Mutating a minibinder against a DUF4595 domain-containing protein

The target was a DUF4595 domain-containing protein, possibly represented here by a single domain.

Target sequence: MKNYILLLLFITFLSCKAQNNIPIEKDELGISVNAPKGVYQYAFRIGEWDATHKALISRYKWKTGTGKHKVYVADNGLTFVEETLNDKGELILKITYDYIEETDSWENNYLEIATGKKIKYTTKLVDGKMVETVIYEDENAVDNITYTILDSNIHLYISQRTYGNGFSIITHAQIATKKVSN

Starting binder, 69 residues: MDIDDFGIDLDDKKELIILIGILKEESKNKNPKIQEQAKETIQAIKNGSSKKKIKKLISKLFKLIFFDD

The predicted pose of the binder on its target:
């Protein structure tokens, strides 16, 4: 009787385990081992980051800010998620990045938490650099955001706005430094 | 907080890296005056020019950017 109960429980446990979704096999970054190679184009973004940014606020004047954000791979092993927290630890910004193998590009969804503001934009690898493109139809303008990888712990982006008349100006820049685990 | 010298602290390593990044993008500007001014400013930084000289070169660059429209 005890052997039957133990064997029955073991069989039930194996059946439940076999019926469960087999976990997606992932690499050390959390990326699916079956992922298209292009998913690794954003792998440099994975981590927890301290950011220093400059925003052009008027002719000849830049405002400095700091922030913290993290980027991780979602449970599907394919989608990158970026979360920005304020000084109180509250989520203020969420971005998802989804690779599109057919076009070798990314579809990105920006959400500002407090306002519900949503922006869809794209990314493509251009000449060895990731370039994000945001189209502002109501302003007749396009932002191009170019990343430069300095090393595994430091990357930089430069955001340049181009208007329909051809005027182009750098409006925003950020350096991100990976947090050291304490 | 920001100082009135265009809001870039040349003694801060992160801000200097940002500045060099901005100058590198402007060195690709289609306007040859902006392009050459950006390159001159990068060279002055590499040569260890004084902060006063570098700030003057940056101010000249911004004047070219905003007045070429």
């Amino acid at each position: 009787m005890k052997n039957y109960i133990l064997l029955l429980l073991f069989i039930t446990f194996l059946s439940c385990k076999a019926q469960n979704n087999i976990p997606i096999e992932k690499d050390e970054l959390g990326i699916s081992v079956n992922a298209p190679k292009g998913v690794y184009q954003y792998a440099f973004r994975i981590g927890e980051w301290d950011a220093t940014h400059k925003a052009l606020i008027s002719r000849y004047k830049w405002k400095t800010g700091t922030g913290k954000h993290k980027v991780y791979v979602a449970d599907n092993g394919l989608t990158f998620v970026e979360e920005t927290l304020n000084d109180k630890g509250e989520l203020i910004l969420k971005i998802t990045y989804d690779y599109i193998e057919e076009t070798d590009s990314w579809e990105n969804n920006y959400l500002e938490i407090a306002t519900g503001k949503k922006i869809k934009y794209t990314t493509k690898l251009v000449d060895g650099k990731m370039v994000e493109t945001v189209i502002y139809e109501d302003e007749n303008a396009v932002d191009n955001i170019t990343y430069t990888i300095l090393d595994s712990n430091i990357h930089l982006y430069i955001s340049q706005r181009t208007y329909g008349n051809g005027f182009s100006i750098i409006t925003h820049a950020q350096i991100a430094t990976k947090k050291v685990s304490n | 907080m920001d100082i009135d010298d265009f809001g870039i602290d040349l003694d801060d390593k992160k801000e200097l890296i940002i500045l060099i990044g901005i100058l590198k993008e402007e060195s690709k500007n289609k306007n040859p005056k902006i392009q050459e001014q950006a390159k001159e400013t990068i060279q002055a930084i590499k040569n260890g020019s004084s902060k006063k000289k570098i700030k003057k070169l940056i101010s000249k660059l911004f004047k070219l950017i905003f007045f070429d429209d």

The site lay mainly on strands, bearing target residues such as K54, W62, I158, I169, I170 and I175, with R59 and Y60 in a loop. The binder met it chiefly through helices 1 and 3. Every structure and effect on binding described here is a model's plausible estimate, and none was measured. Each mutant was made from, and compared with, the best design so far, called the incumbent. Mutated positions always belong to the binder.

(1) The first mutation was E to Y at position 26, in helix 1, where the glutamate lay against target I170. Predicted affinity rose, and this mutant became the incumbent. The tyrosine kept that contact and added a hydrogen bond to the I170 backbone, probably suiting a spot that offered both a nonpolar side chain and a polar main chain.

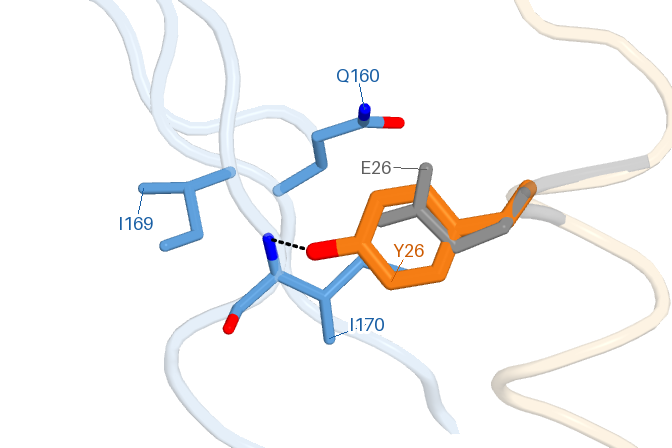
E to Y at position 26 near target Q160, I169 and I170, with the old side chain gray, the new one orange and target residues blue. The close-ups each come from a single predicted structure, whose polar contacts are dashed; only those that persist from model to model count as bonds in the text.

(2) Y to V at position 26 replaced the residue that packed and hydrogen-bonded at target I170. The mutant came out behind in the prediction. Valine only grazed I170, presumably being too short, and had no side-chain group for the bond.

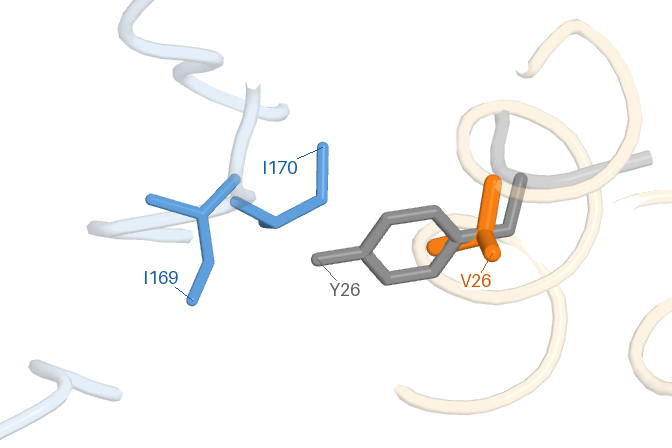
Y to V at position 26, with target I169 and I170.

(3) K to M at position 28 removed a positive charge in helix 1 close to target K129. Predicted affinity was essentially unchanged, so the lysine stayed. Methionine found no lasting partner, and the like-charge pairing had apparently cost little.

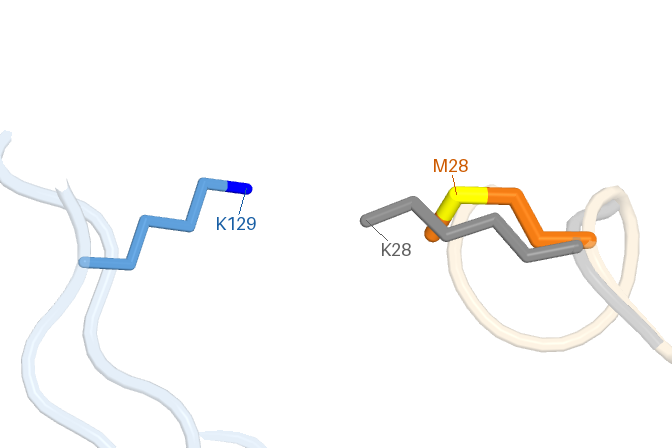
K to M at position 28, with target K129.

(4) G to D at position 7 altered a loop residue whose backbone hydrogen-bonded to target K54. The model rated this mutant level with the incumbent, which was retained. Aspartate preserved the bond and added others to target T64, perhaps gaining little because such bonds must displace water.

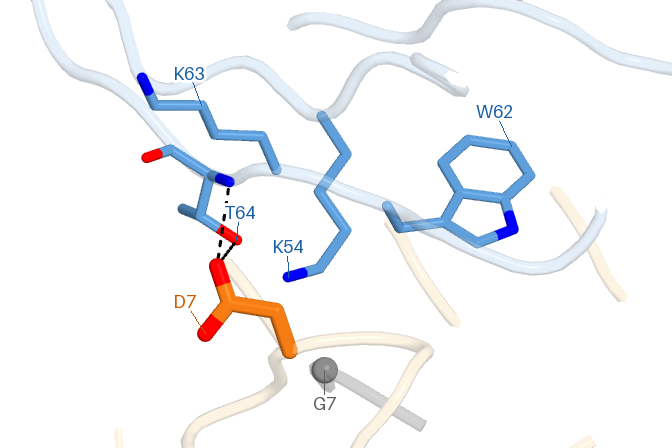
G to D at position 7, with target K54, W62 and T64.

(5) F to I at position 66, in helix 3, exchanged a ring resting on target R59, F167 and I169. The two designs performed alike in silico, and phenylalanine was kept. Isoleucine lay against target R59 and Y60, suggesting that a different nonpolar shape could serve here.

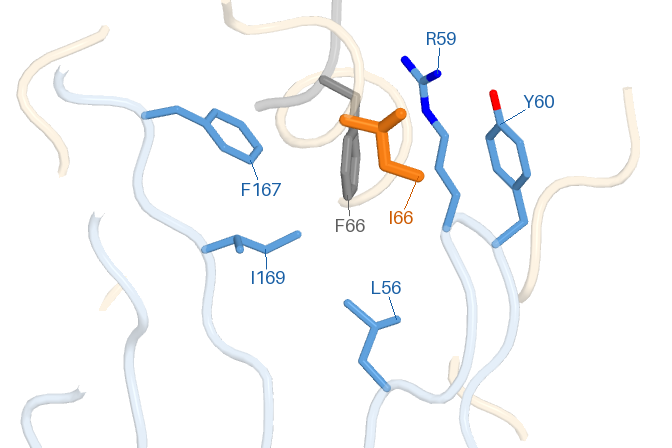
F to I at position 66, with target R59, Y60, F167 and I169.

(6) This mutant combined K to A at position 14, E to M at position 25 and F to D at position 62. The original residues touched target I175, I158 with I170, and Y60, respectively. By the model, it was less likely to bind. Methionine and aspartate kept their partners, while alanine merely brushed target T52 and I175. Reduced packing or the charge at position 62 might have contributed, but neither was isolated.

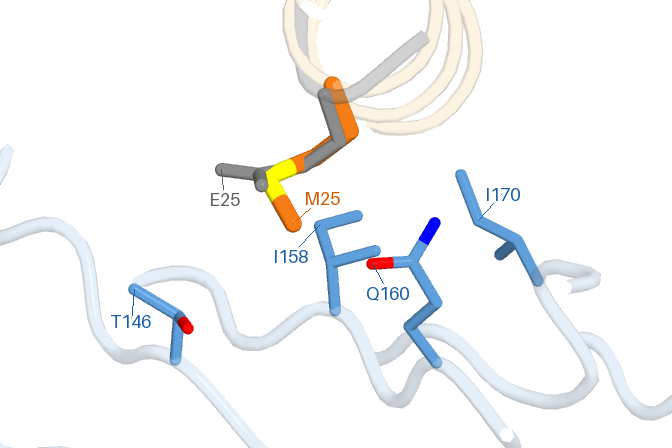
E to M at position 25, with target I158, Q160 and I170.

(7) E to L at position 25 changed only the helix 1 glutamate lying on target I158 and I170. Predicted affinity fell. Leucine touched the same pair, so its own contacts did not explain the decline. Binder I22 lost target W62 and A173, possibly reflecting a shifted helix.

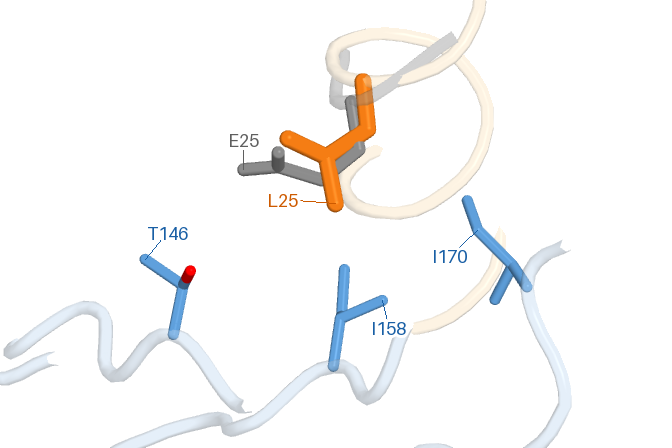
E to L at position 25, with target T146, I158 and I170.

(8) K to N at position 14, Y to E at position 26 and F to Y at position 66 were made together. The old side chains met target I175, I170 and the R59/F167/I169 patch, respectively. The mutant scored below the incumbent in the model. Asparagine touched target T52 and I175, and the new tyrosine traded F167 for Y60. Glutamate lacked the bond to I170, a plausible cause given mutant 1.

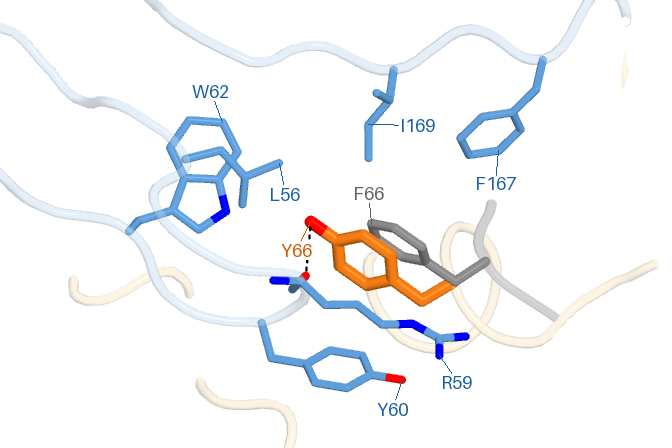
F to Y at position 66, with target R59, Y60, F167 and I169.

(9) G to R at position 21 put a long side chain where helix 1 had scarcely reached target L156 and I158. It underperformed in silico. Arginine packed against both, but binder I22 lost target A173. A bulky, charged group probably fitted this nonpolar patch poorly.

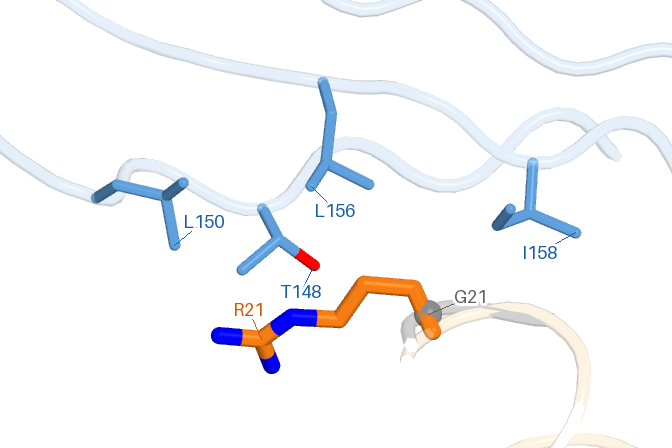
G to R at position 21, with target L150, L156 and I158.

(10) The next mutant carried I to L at position 18, I to V at position 45 and F to Y at position 66. Binder I18 lay on target K54 and I175, I45 in helix 2 had no stable partner, and F66 met target R59, F167 and I169. The combination came out behind in the prediction. Leucine left K54 for target T52, A173 and Q174, keeping I175, and valine stayed clear of the target. Tyrosine hydrogen-bonded to R59 but lost F167. Either rearrangement could have been responsible.

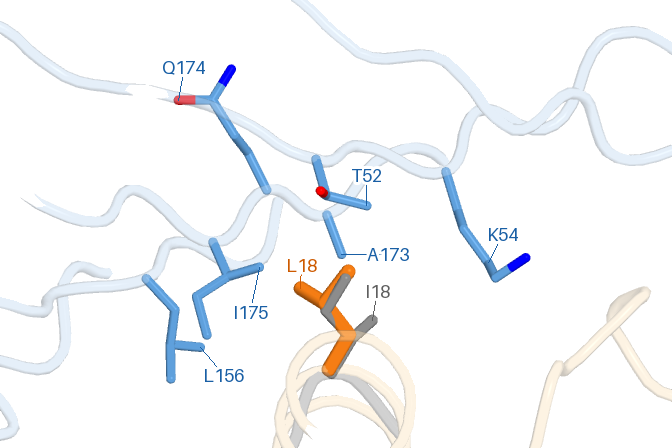
I to L at position 18, with target T52, K54, A173 and I175.

(11) M to S at position 1 and F to Y at position 6 changed loop residues touching target Y60 and W62, while Y to W at position 26 replaced the partner of target I170. Predicted affinity fell sharply. Serine made no steady contact, and Y6 kept its backbone bond to W62 without the packing. Tryptophan still touched I170 but made no bond to it. These losses may have compounded.

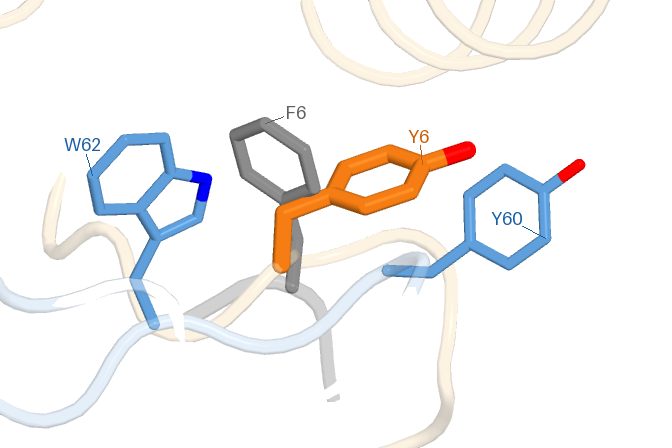
F to Y at position 6, with target Y60 and W62.

(12) Helix 1 received K to M at position 14, I to Y at position 22 and Y to D at position 26. Binder K14 had touched target I175, I22 had nestled among target W62, I170 and A173, and Y26 had bonded to I170. The model made this mutant far less likely to bind. It could not be placed reliably, so crowding at position 22 and lost anchoring at position 26 remained conjectures.

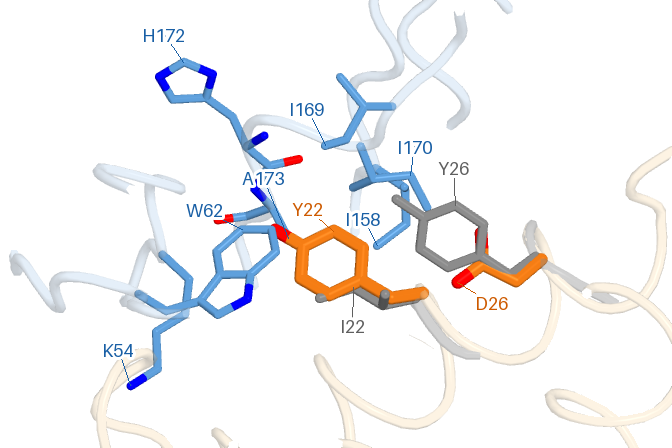
I to Y at position 22 and Y to D at position 26, laid onto the incumbent's pose, with target W62, I170 and A173.

(13) I to V at position 8, a loop residue grazing target K54, accompanied E to D at position 25 and F to Y at position 66. The latter two positions had covered target I158 and I170, and R59, F167 and I169. The mutant underperformed in silico. Valine still grazed K54, aspartate bonded to target Q160 but lost I158, and tyrosine again left F167. The new bond may not have repaid the lost packing.

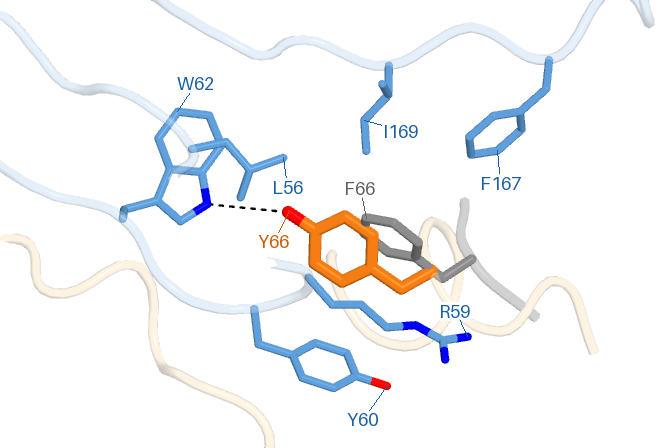
F to Y at position 66, with target R59, Y60, F167 and I169.

(14) This mutant joined M to L at position 1, Y to W at position 26 and I to Y at position 65. The old residues respectively lay on target Y60, bonded to I170 and skimmed F167 and I169. It finished far behind in the prediction. Leucine kept Y60, while Y65 packed on I169 and bonded to the I170 backbone, which position 26 no longer did. Tryptophan, shared with mutant 11, was a suspect but was never tested alone.

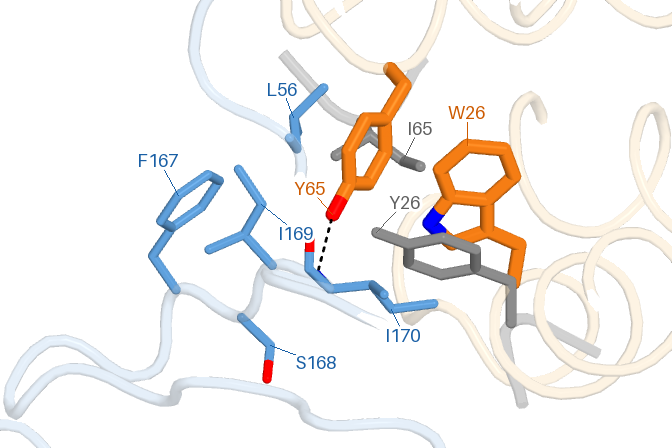
I to Y at position 65 and Y to W at position 26, with target F167, I169 and I170.

(15) D to V at position 4 and D to Q at position 69 replaced loop residues without steady partners, and I to V at position 65 shortened one that skimmed target F167 and I169. The mutant outperformed the incumbent in silico and succeeded it. V4 packed against target Y60, V65 against I169, and Q69 against F167, also bonding to the target S168 backbone. Binder D5 formed backbone bonds with target Y60 and W62, replacing that of binder F6 to W62. Uncharged residues may have suited these aromatic edges, though no single mutation could be credited.

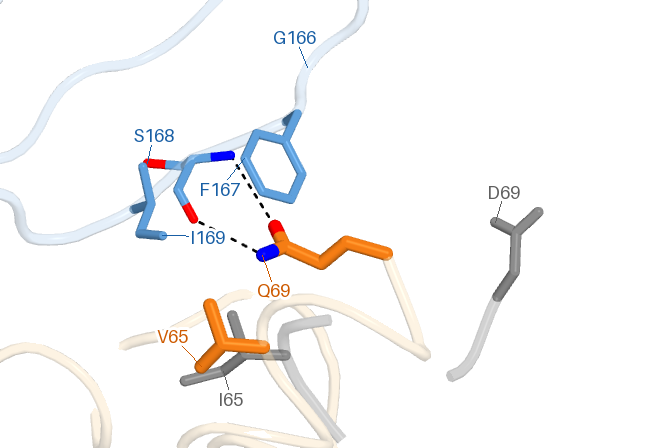
I to V at position 65 and D to Q at position 69, with target F167, S168 and I169.

(16) E to F at position 15, I to M at position 18 and F to Y at position 62 came together. Binder E15 had formed a salt bridge with target K54, I18 had touched target T52 and I175, and F62 target W62. Predicted affinity dropped. Phenylalanine packed on target T52, K54 and T64, methionine extended to A173 and Q174, and tyrosine switched to Y60. Losing the salt bridge and binder D5's backbone bonds probably outweighed the added packing.

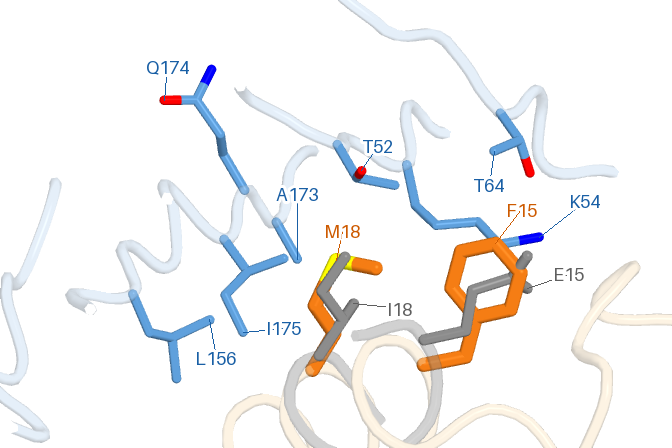
I to M at position 18 and E to F at position 15, with target T52, K54, T64 and I175.

(17) Y to F at position 26 removed only the hydroxyl from the side chain bonded to target I170. The model scored the mutant far below the incumbent. The ring still packed on I170, but the bond vanished and binder D5 and F6 lost some contacts. This pointed to the hydroxyl as an anchor, although it did not explain why the fall was steeper than valine's in the earlier incumbent.

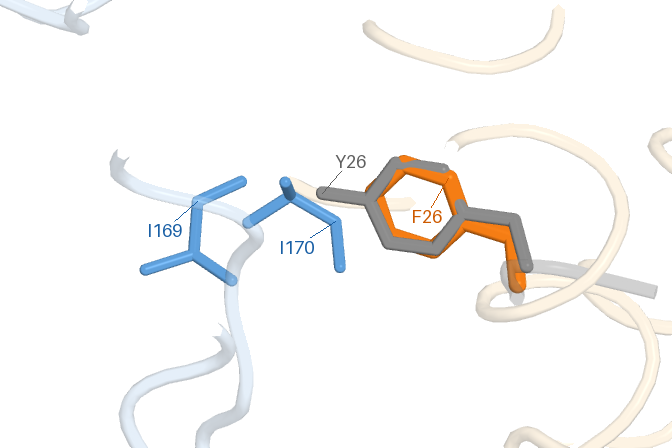
Y to F at position 26, with target I169 and I170.

(18) I to L at position 18, Y to N at position 26 and F to Y at position 66 were combined. The old residues met target T52 and I175, then I170, then L56, R59, Y60, F167 and I169. The mutant was less likely to bind, by the model. Leucine added target A173 and Q174, asparagine hardly reached I170, and tyrosine bonded to the R59 backbone while losing L56 and F167. The missing anchor at position 26 probably contributed.

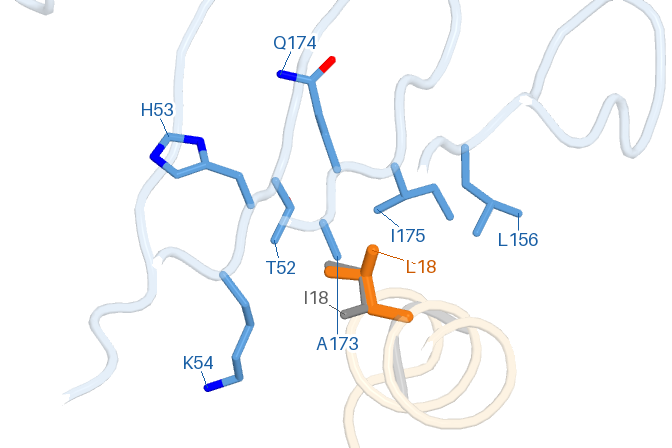
I to L at position 18, with target T52, A173, Q174 and I175.

The best design was mutant 15, which carried Y26 forward alongside V4, V65 and Q69. It came out far ahead of the start in the prediction, with a confidently modelled interface.

Final binder: MDIVDFGIDLDDKKELIILIGILKEYSKNKNPKIQEQAKETIQAIKNGSSKKKIKKLISKLFKLVFFDQ

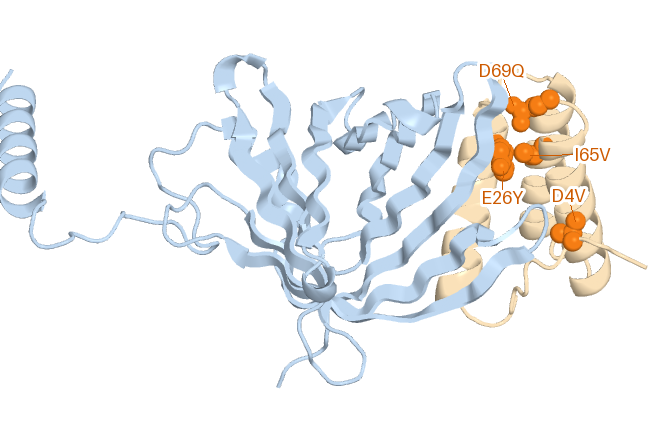
The final complex, with the target pale blue, the binder pale orange and side chains that differ from the start as orange spheres.

Above all, the predictions favored tyrosine at binder position 26, packing on target I170 and bonding to its backbone. Along helix 1 they favored keeping G21 small and retaining E25 beside target I158. With less direct evidence, they supported nonpolar I18 and I22 over target I175, W62 and A173, and acidic E15 opposite target K54. At the edges, they favored V4, V65 and Q69 as a set, covering target Y60, I169 and F167, while position 66 accepted either phenylalanine or isoleucine.

The predictions argued against every other residue tried at position 26, arginine at 21 and leucine at 25. Tyrosine at 66 appeared only in combinations that fell behind, so it remained suspect without being isolated. Extra hydrogen bonds at position 7 and removal of the charge at 28 brought no computed benefit.